# A nanobody interface with a YCII-related domain-containing protein

The target is a YCII-related domain-containing protein from Sordariomycetes.

Target sequence: MPGQNDFLVQIPDQENALQKRMANIGAHLAHNKPLLEQGTLILSGPTLTRHPDTPAEGLSITGSVLILRTGTEEEVRRMLAKDPLAKVGVWNMDRVTVTPYRCGLWRPY

Starting nanobody, numbered sequentially along the chain: QVQLQESGGGLVQPGGSLRLSCAASGFTVSDRDMGWFRQAPGKEREFVAASLSKFGYINYADSVKGRFTISTDNAKNTVYLQMNSLNSGDTAVYYCAATKGIKGLSTDPSAWDYWGQGTQVTVSS

Modelled complex:
């Protein structure tokens, strides 16, 4: 299996991106479902300013974190560029960080 | 078989509060967009609130922000609408709705696949 390297990806959202993120979250999840099934996407979720005080409070979303298993950082950046959140301008692609990473321990949600 | 059943409607004085419940069966509420719509006599069905609880996304109509709160009890597979500071403009039949999949909390009723039968909320002086 090619792509045995893990990468930790952090992507801030653009300013005032929440409504656009909401409108595209379905497409985003559909795009990433096959990557999750193939083992290319290990983990994904939004980053927050703070945790909500109650379950009924919405999330104060600031961006996304992903862990991708693939061959190179170049491949990571190509995958990110194809994501609906990148295409519609939710993600601030100028501020993406890609860090070589080694997955050790994790507990599925 | 997908079913949505609303309860908790009734008569309330202006400024009062009411909590609506929507019990779902045939699917897991955290796997779908779940929403509340309302329809006043002679008007079209309008968006009130929606959530995608698995990811914590929530959308409110401007007319209810700060007064209404959508929430979910996953153990009971139930969605709630807490309505505070009610006024006469809130009088309507309230409908619970769900999508087949994750759709992004659309305010357009035509984007929603399943509907309950509705519960009447009446705000009278």
């Amino acid at each position: 299996m090619p792509g045995q390297n893990d990468f930790l990806v952090q992507i801030p959202d653009q300013e005032n991106a929440l409504q656009k993120r909401m409108a595209n979250i379905g497409a985003h999840l559909a795009h990433n479902k096959p990557l999750l099934e193939q083992g290319t996407l290990i983990l994904s979720g939004p980053t927050l300013t703070r945790h909500p005080d109650t379950p009924a409070e919405g999330l104060s979303i600031t961006g996304s974190v992903l862990i991708l298993r693939t061959g190179t950082e170049e491949e990571v950046r190509r995958m990110l560029a194809k994501d609906p959140l990148a295409k519609v301008g939710v993600w601030n692609m100028d501020r993406v960080t890609v860090t070589p990473y080694r997955c050790g321990l994790w507990r599925p949600y | 078989q997908v079913q949505l059943q609303e309860s908790g409607g009734g008569l309330v004085q202006p400024g009062g509060s009411l909590r609506l419940s929507c019990a779902a069966s045939g699917f897991t509420v955290s796997d779908r967009d779940m929403g509340w719509f309302r329809q006043a006599p002679g008007k079209e069905r309008e968006f009130v609130a929606a959530s995608l609880s698995k990811f914590g996304y929530i959308n409110y109509a401007d007319s209810v922000k700060g007064r209404f709160t959508i929430s979910t009890d996953n153990a009971k597979n139930t969605v709630y609408l807490q309505m505070n500071s009610l006024n006469s403009g809130d009088t309507a039949v309230y409908y619970c709705a769900a999508t087949k999949g994750i759709k992004g909390l659309s305010t357009d009723p035509s984007a929603w696949d399943y509907w309950g039968q509705g519960t009447q909320v009446t705000v009278s002086s």

All structures and binding effects described here are computed, and none has been measured.

## CDR2 and CDR3 against the target's helical surface

The first design, Y57M, replaces a CDR2 tyrosine that hydrogen-bonds to target Arg21 and packs against target Arg21, Ile25 and Ile61. The substitution is predicted to impair binding and gives no reliable pose, so the starting nanobody remains the working design. Methionine is hydrophobic but probably cannot match the ring's broad, rigid surface.

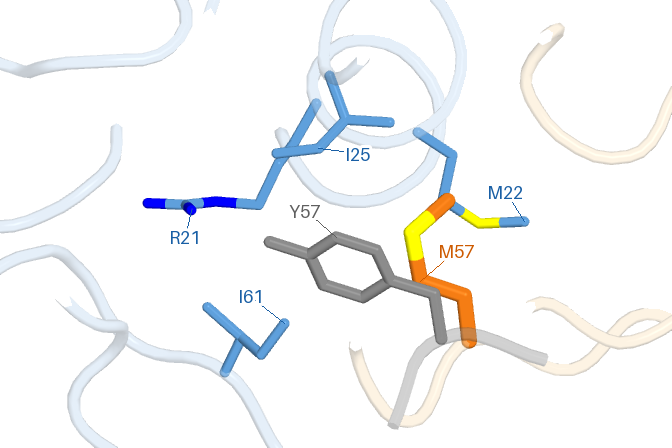
Y57M beside target Arg21, Met22, Ile25 and Ile61, with the old side chain gray, the new one orange and target residues blue. The close-ups each come from a single predicted structure, whose polar contacts are dashed; some don't hold up in repeat predictions, and the text doesn't count them.

G104D + A111S alters CDR3, where Gly104 grazes target Met22, Ala23 and Ile25, and Ala111 makes no lasting contact. Predicted binding is reduced, and the pair is dropped. With the pose uncertain, the contacts offer no explanation.

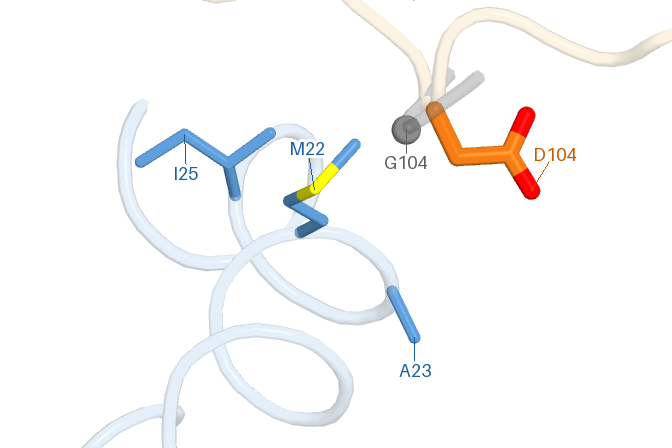
G104D near target Met22, Ala23 and Ile25.

In G56Y + G104M + L105F, binder Gly56 lies lightly against target Gly58 and Leu59, binder Gly104 skims target Met22, Ala23 and Ile25, and binder Leu105 rests on target Met22. The combination is predicted to impair binding and is discarded. No dependable pose emerges, possibly because the enlarged side chains crowd the interface.

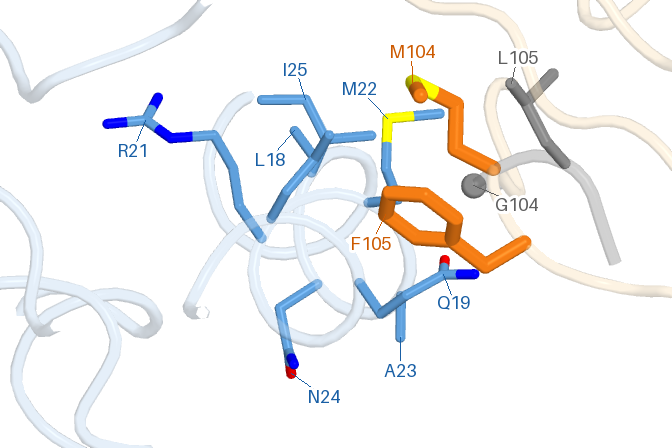
G104M + L105F laid onto the earlier design's pose, near target Gln19, Met22, Ala23 and Ile25.

T99D + I102G + A111S changes three CDR3 residues, of which only Ile102 has steady contacts, packing on target Ile25, Gly26 and Leu29. Predicted binding is improved, and this becomes the working design. Binder Gly102 only brushes target Gly26 and Ala27, while Asp99 and Ser111 make no steady contact.

Elsewhere, binder Tyr60 gains a hydrogen bond to the backbone of target Ala56, and binder Leu105 forms a main-chain hydrogen bond with target Met22. Binder Tyr57 loses its bond to target Arg21 and its packing on Ile61. The nanobody appears to settle differently, perhaps helped by glycine's flexibility, although no single substitution can be credited.

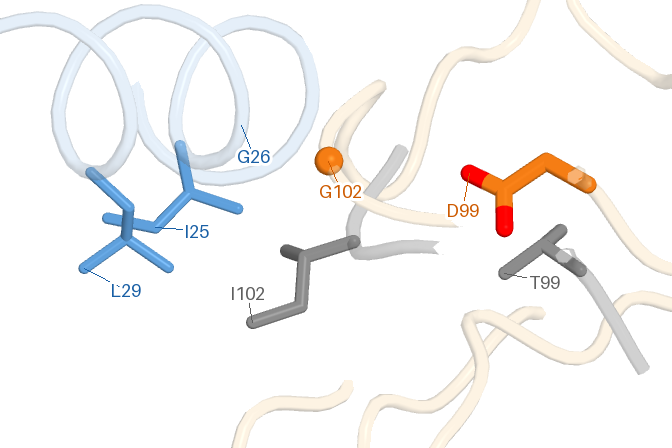
I102G + T99D with target Ile25, Gly26 and Leu29.

## Binder positions around target Met22 and Ala56

Y57D + S106R replaces binder Tyr57, now seated on target Met22, Ile25 and Leu59, and binder Ser106, at the edge of target Ala23. Predicted binding is sharply reduced, with no trustworthy pose, and the working design stands. Placing a carboxylate on a hydrophobic patch is a plausible cause, though the arginine may contribute.

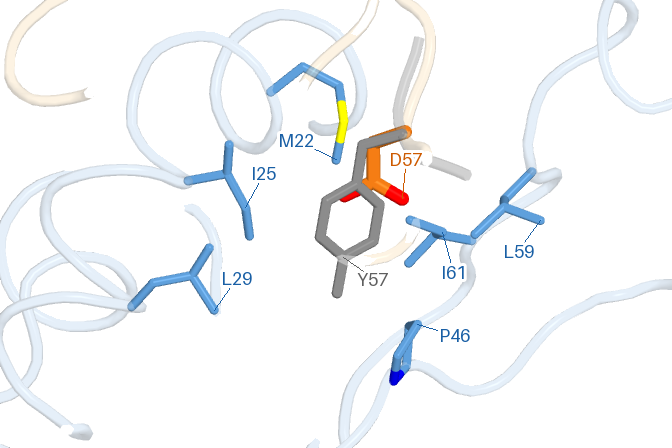
Y57D laid onto the earlier design's pose, near target Met22, Ile25, Leu29 and Leu59.

L105Y changes only the binder leucine that packs on target Met22 and shares a backbone hydrogen bond with it. It is predicted to impair binding severely and is rejected. The pose becomes uncertain, suggesting that the site suits leucine's branched aliphatic shape better than a long, flat ring.

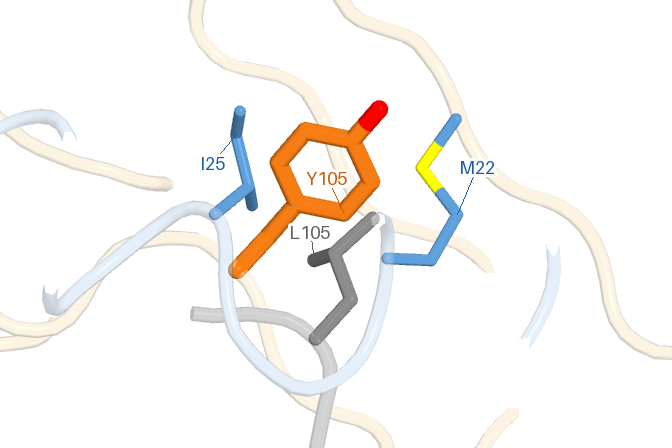
L105Y beside target Met22 and Ile25.

In I58F + S106L + T107S, binder Ile58 starts against the target's Ala56 and Gly58, while binder Ser106 and Thr107 just reach target Ala23 and Gln19, respectively. Predicted binding is greatly reduced, and none of the three is kept. No reliable pose shows why, but phenylalanine may be too bulky so near the target backbone.

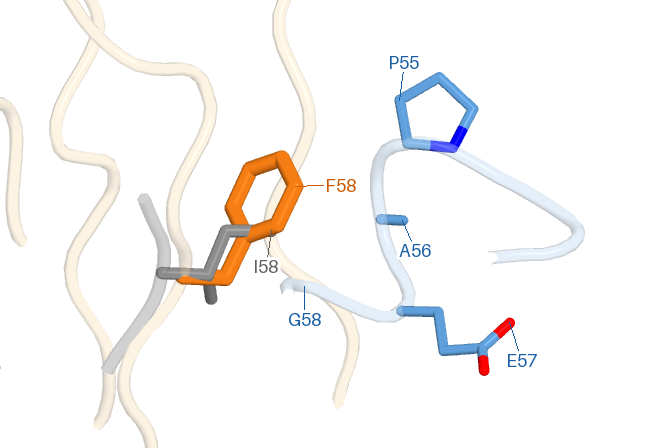
I58F laid onto the earlier design's pose, near target Pro55, Ala56, Glu57 and Gly58.

Y57T + I58V shortens adjacent binder residues: Tyr57, which covers target Met22, Ile25 and Leu59, and Ile58, which meets target Ala56 and Gly58. The pair is predicted to impair binding heavily and is set aside. Its placement is uncertain, and the smaller side chains probably leave hydrophobic surface uncovered.

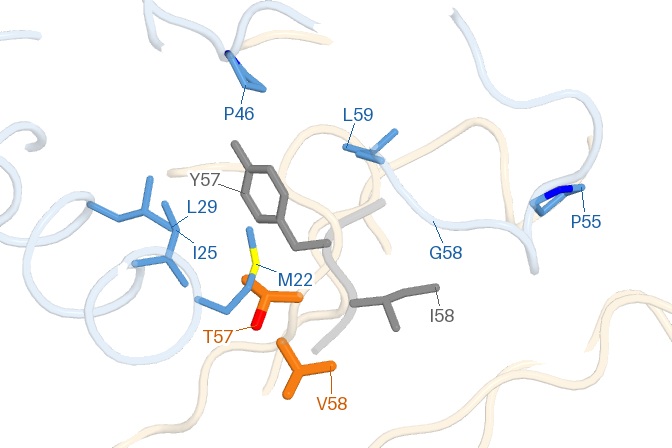
Y57T + I58V near target Met22, Ile25, Gly58 and Leu59.

G104L + L105M replaces binder Gly104, in faint contact with target Met22, Ile25 and Gly26, and binder Leu105, the partner of target Met22. Predicted binding is much reduced, leaving no dependable pose, and the design is dropped. Leucine may be a poor chemical match at 104, or flexible methionine may fit less snugly at 105.

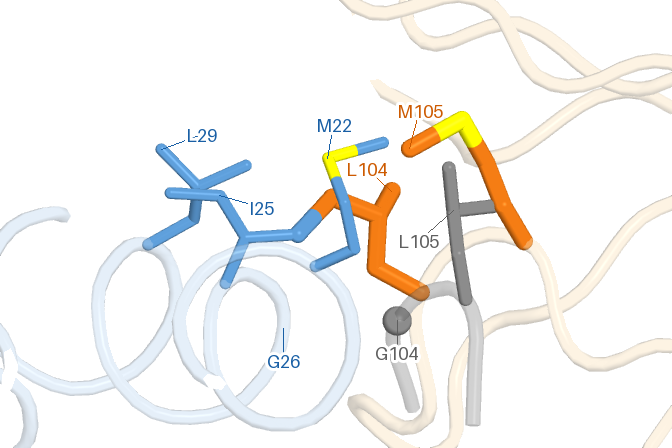
G104L + L105M beside target Met22, Ile25, Gly26 and Leu29.

With Y57S + G102P, the binder exchanges its ring over target Met22, Ile25 and Leu59, along with the glycine bordering target Gly26 and Ala27. These substitutions are predicted to impair binding strongly and are not retained. The pose is unresolved; serine offers little packing surface, and proline could force a different bend on CDR3.

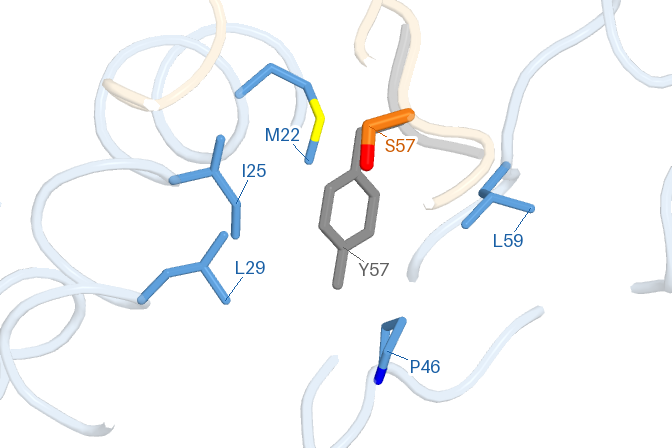
Y57S laid onto the earlier design's pose, near target Met22, Ile25 and Leu59.

G56N + L105H changes binder Gly56, which grazes target Gly58 and Leu59, and binder Leu105, which lies on target Met22. Predicted binding is again sharply reduced, and the working design stays. No credible pose results, and a polar imidazole is probably a poor partner for the methionine.

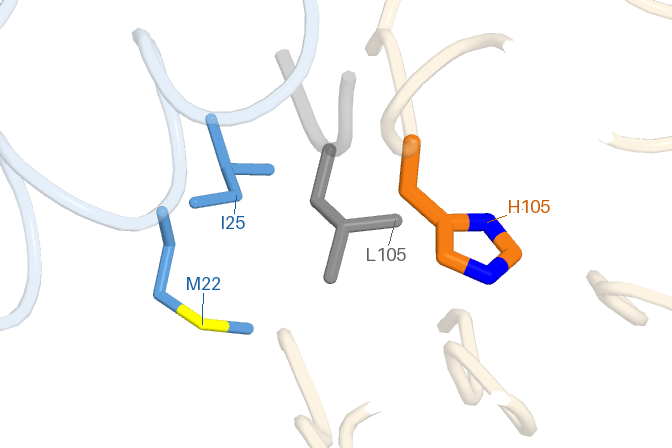
L105H next to target Met22 and Ile25.

G102A + L105D adds a methyl group to the binder beside target Gly26 and Ala27 and replaces the leucine on target Met22. The design is predicted to impair binding severely, lacks a reliable pose and is discarded. Aspartate resembles leucine in branching, but burying its charge against methionine would likely be costly.

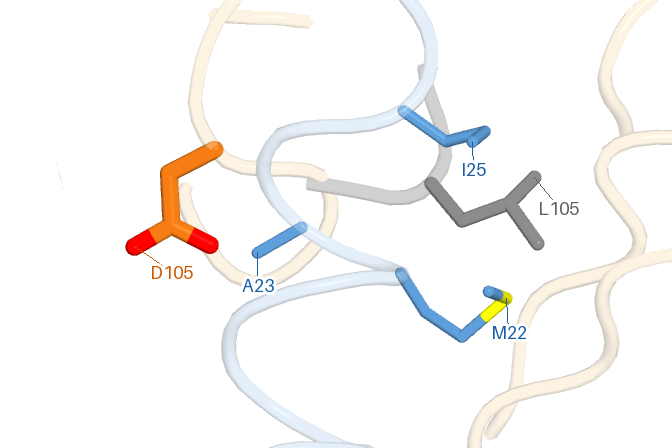
L105D laid onto the earlier design's pose, near target Met22, Ala23 and Ile25.

## The target surface from Leu18 to Ala27

N59L replaces a CDR2 asparagine that hydrogen-bonds to target Gln19 and packs on target Met22. This substitution is predicted to improve binding and enters the working design. Binder Leu59 packs against target Leu18, Gln19 and Met22, while binder Thr107 takes up a hydrogen bond to that glutamine. The gain probably comes from wider hydrophobic contact that still leaves target Gln19 a polar partner.

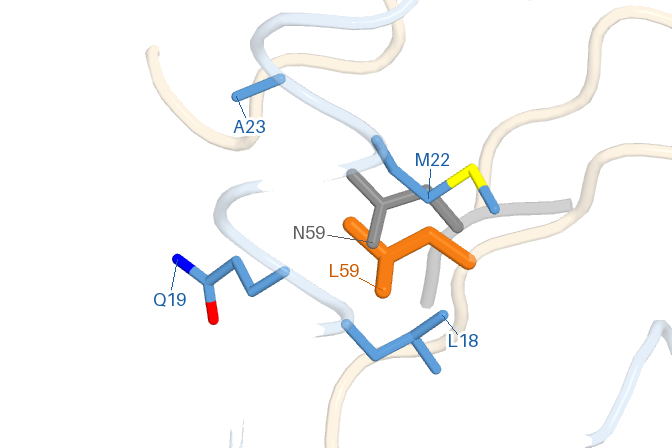
N59L beside target Leu18, Gln19, Met22 and Ala23.

I58R + L59E + G102L alters binder Ile58, on target Ala56 and Gly58; binder Leu59, on target Leu18, Gln19 and Met22; and binder Gly102, at the margin of target Gly26 and Ala27. Predicted binding is greatly reduced, with no dependable pose, and all three are rejected. Introducing charges at two packing positions is the likeliest cause.

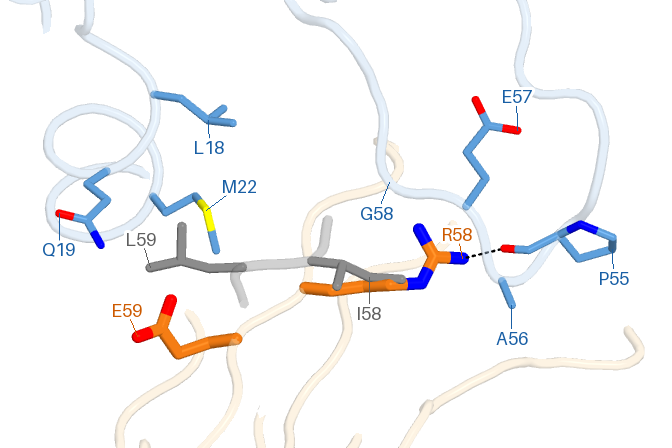
I58R + L59E near target Leu18, Gln19, Met22, Ala56 and Gly58.

K103M changes a CDR3 lysine that only brushes target Ala23 and Gly26. It is predicted to impair binding, so the lysine stays. Methionine makes the same faint contacts, which leaves the result unexplained, though a largely exposed position may favor a charged side chain.

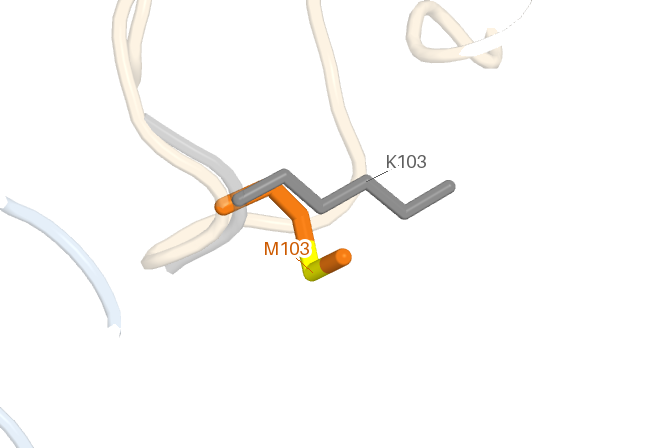
K103M, with no target residue close enough to be drawn.

D33A + G104D pairs a change at CDR1 Asp33, which has no steady target contact, with one at binder Gly104, which skims target Met22, Ala23, Ile25 and Gly26. Predicted binding is improved, and both substitutions are carried forward. Binder Ala33 makes no lasting contact, but Asp104 packs on target Ala23 and Asn24 and hydrogen-bonds to the backbone of target Ile25, Gly26 and Ala27.

A carboxylate is well suited to accepting hydrogen bonds from exposed backbone NH groups, as in helix capping. Yet G104D was also part of an earlier design with reduced predicted binding. Its value therefore seems to depend on context, perhaps the resettled pose or the loss of the charge at binder position 33.

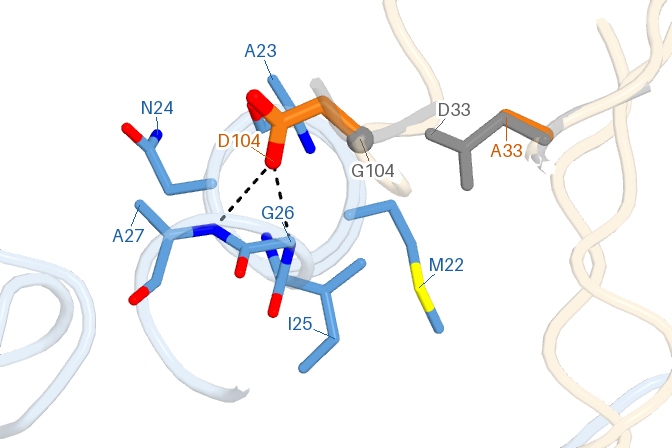
G104D + D33A with target Met22, Ala23, Asn24, Ile25, Gly26 and Ala27.

G102I + S110D restores the original isoleucine at 102 and changes a CDR3 serine; neither outgoing residue has a steady target contact at this stage. The pair is predicted to improve binding and is adopted into the working design. Binder Ile102 merely grazes target Gly26, and Asp110 makes no lasting contact. These contacts do not explain the gain, but glycine at 102 is evidently not required.

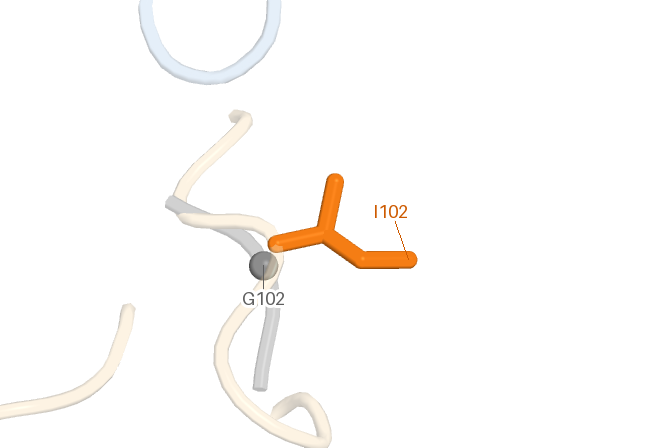
G102I, with no target residue close enough to be drawn.

G56W + D104T replaces binder Gly56, lightly touching target Gly58 and Leu59, and binder Asp104, which packs on target Ala23 and Asn24 and bonds to the backbone from Ile25 to Ala27. Predicted binding is sharply reduced, and the working design is kept.

Binder Trp56 packs on target Pro52, Thr54, Pro55 and Leu59, and binder Tyr57 regains target Ile61, but binder Leu59 loses target Met22. Binder Thr104 packs and hydrogen-bonds only with target Ala23. The added packing apparently fails to offset the lost backbone bonds, although the tryptophan may itself disturb the fit.

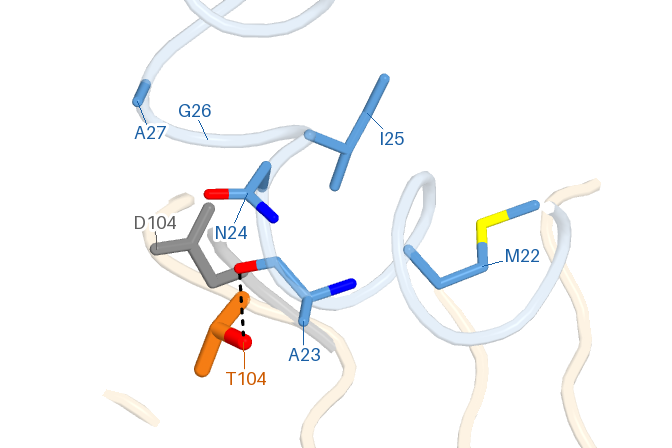
D104T beside target Ala23, Asn24, Ile25, Gly26 and Ala27.

## The assembled interface

The best design carries D33A + N59L + T99D + G104D + S110D + A111S, with position 102 back at isoleucine. Its predicted binding is greatly improved over the start, and its interface is modelled with confidence.

Final sequence: QVQLQESGGGLVQPGGSLRLSCAASGFTVSDRAMGWFRQAPGKEREFVAASLSKFGYILYADSVKGRFTISTDNAKNTVYLQMNSLNSGDTAVYYCAADKGIKDLSTDPDSWDYWGQGTQVTVSS

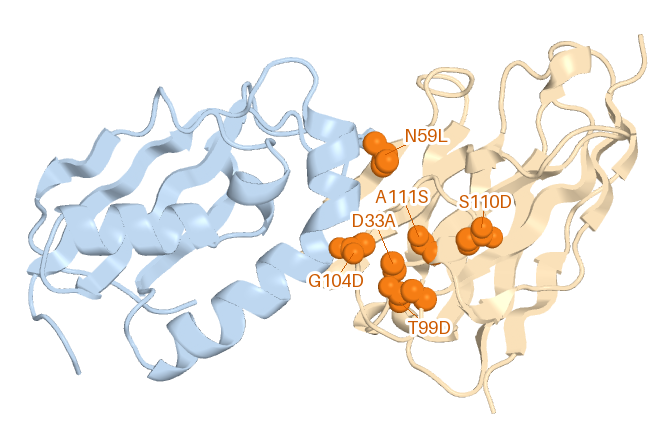
The whole final complex, with the target pale blue, the binder pale orange and side chains that differ from the start as orange spheres.

The predictions favor a binder that surrounds target Met22 with hydrophobic side chains: an aromatic Tyr57 that also covers target Ile25 and Leu59, an aliphatic Leu59 that reaches target Leu18 and Gln19, and a branched Leu105. On the flanks, binder Phe55 packs on target Leu29, binder Ile58 on target Ala56 and Gly58, and binder Thr69 on target Ala56.

The favored polar contacts mostly engage the target's backbone. Binder Asp104, in a suitable context, bonds to target Ile25, Gly26 and Ala27, and binder Tyr60 to target Ala56. The main chains of binder Lys103 and Leu105 pair with target Gly26 and Met22, respectively, while the small, polar binder Thr107 meets target Gln19.

The predictions disfavor replacing binder Tyr57, Lys103 or Leu105, each of which loses predicted binding when changed alone. On the weaker evidence of combined substitutions, they also argue against enlarging binder Gly56, replacing Ile58, placing a charge at 59, or putting a hydrophobic side chain or threonine at 104.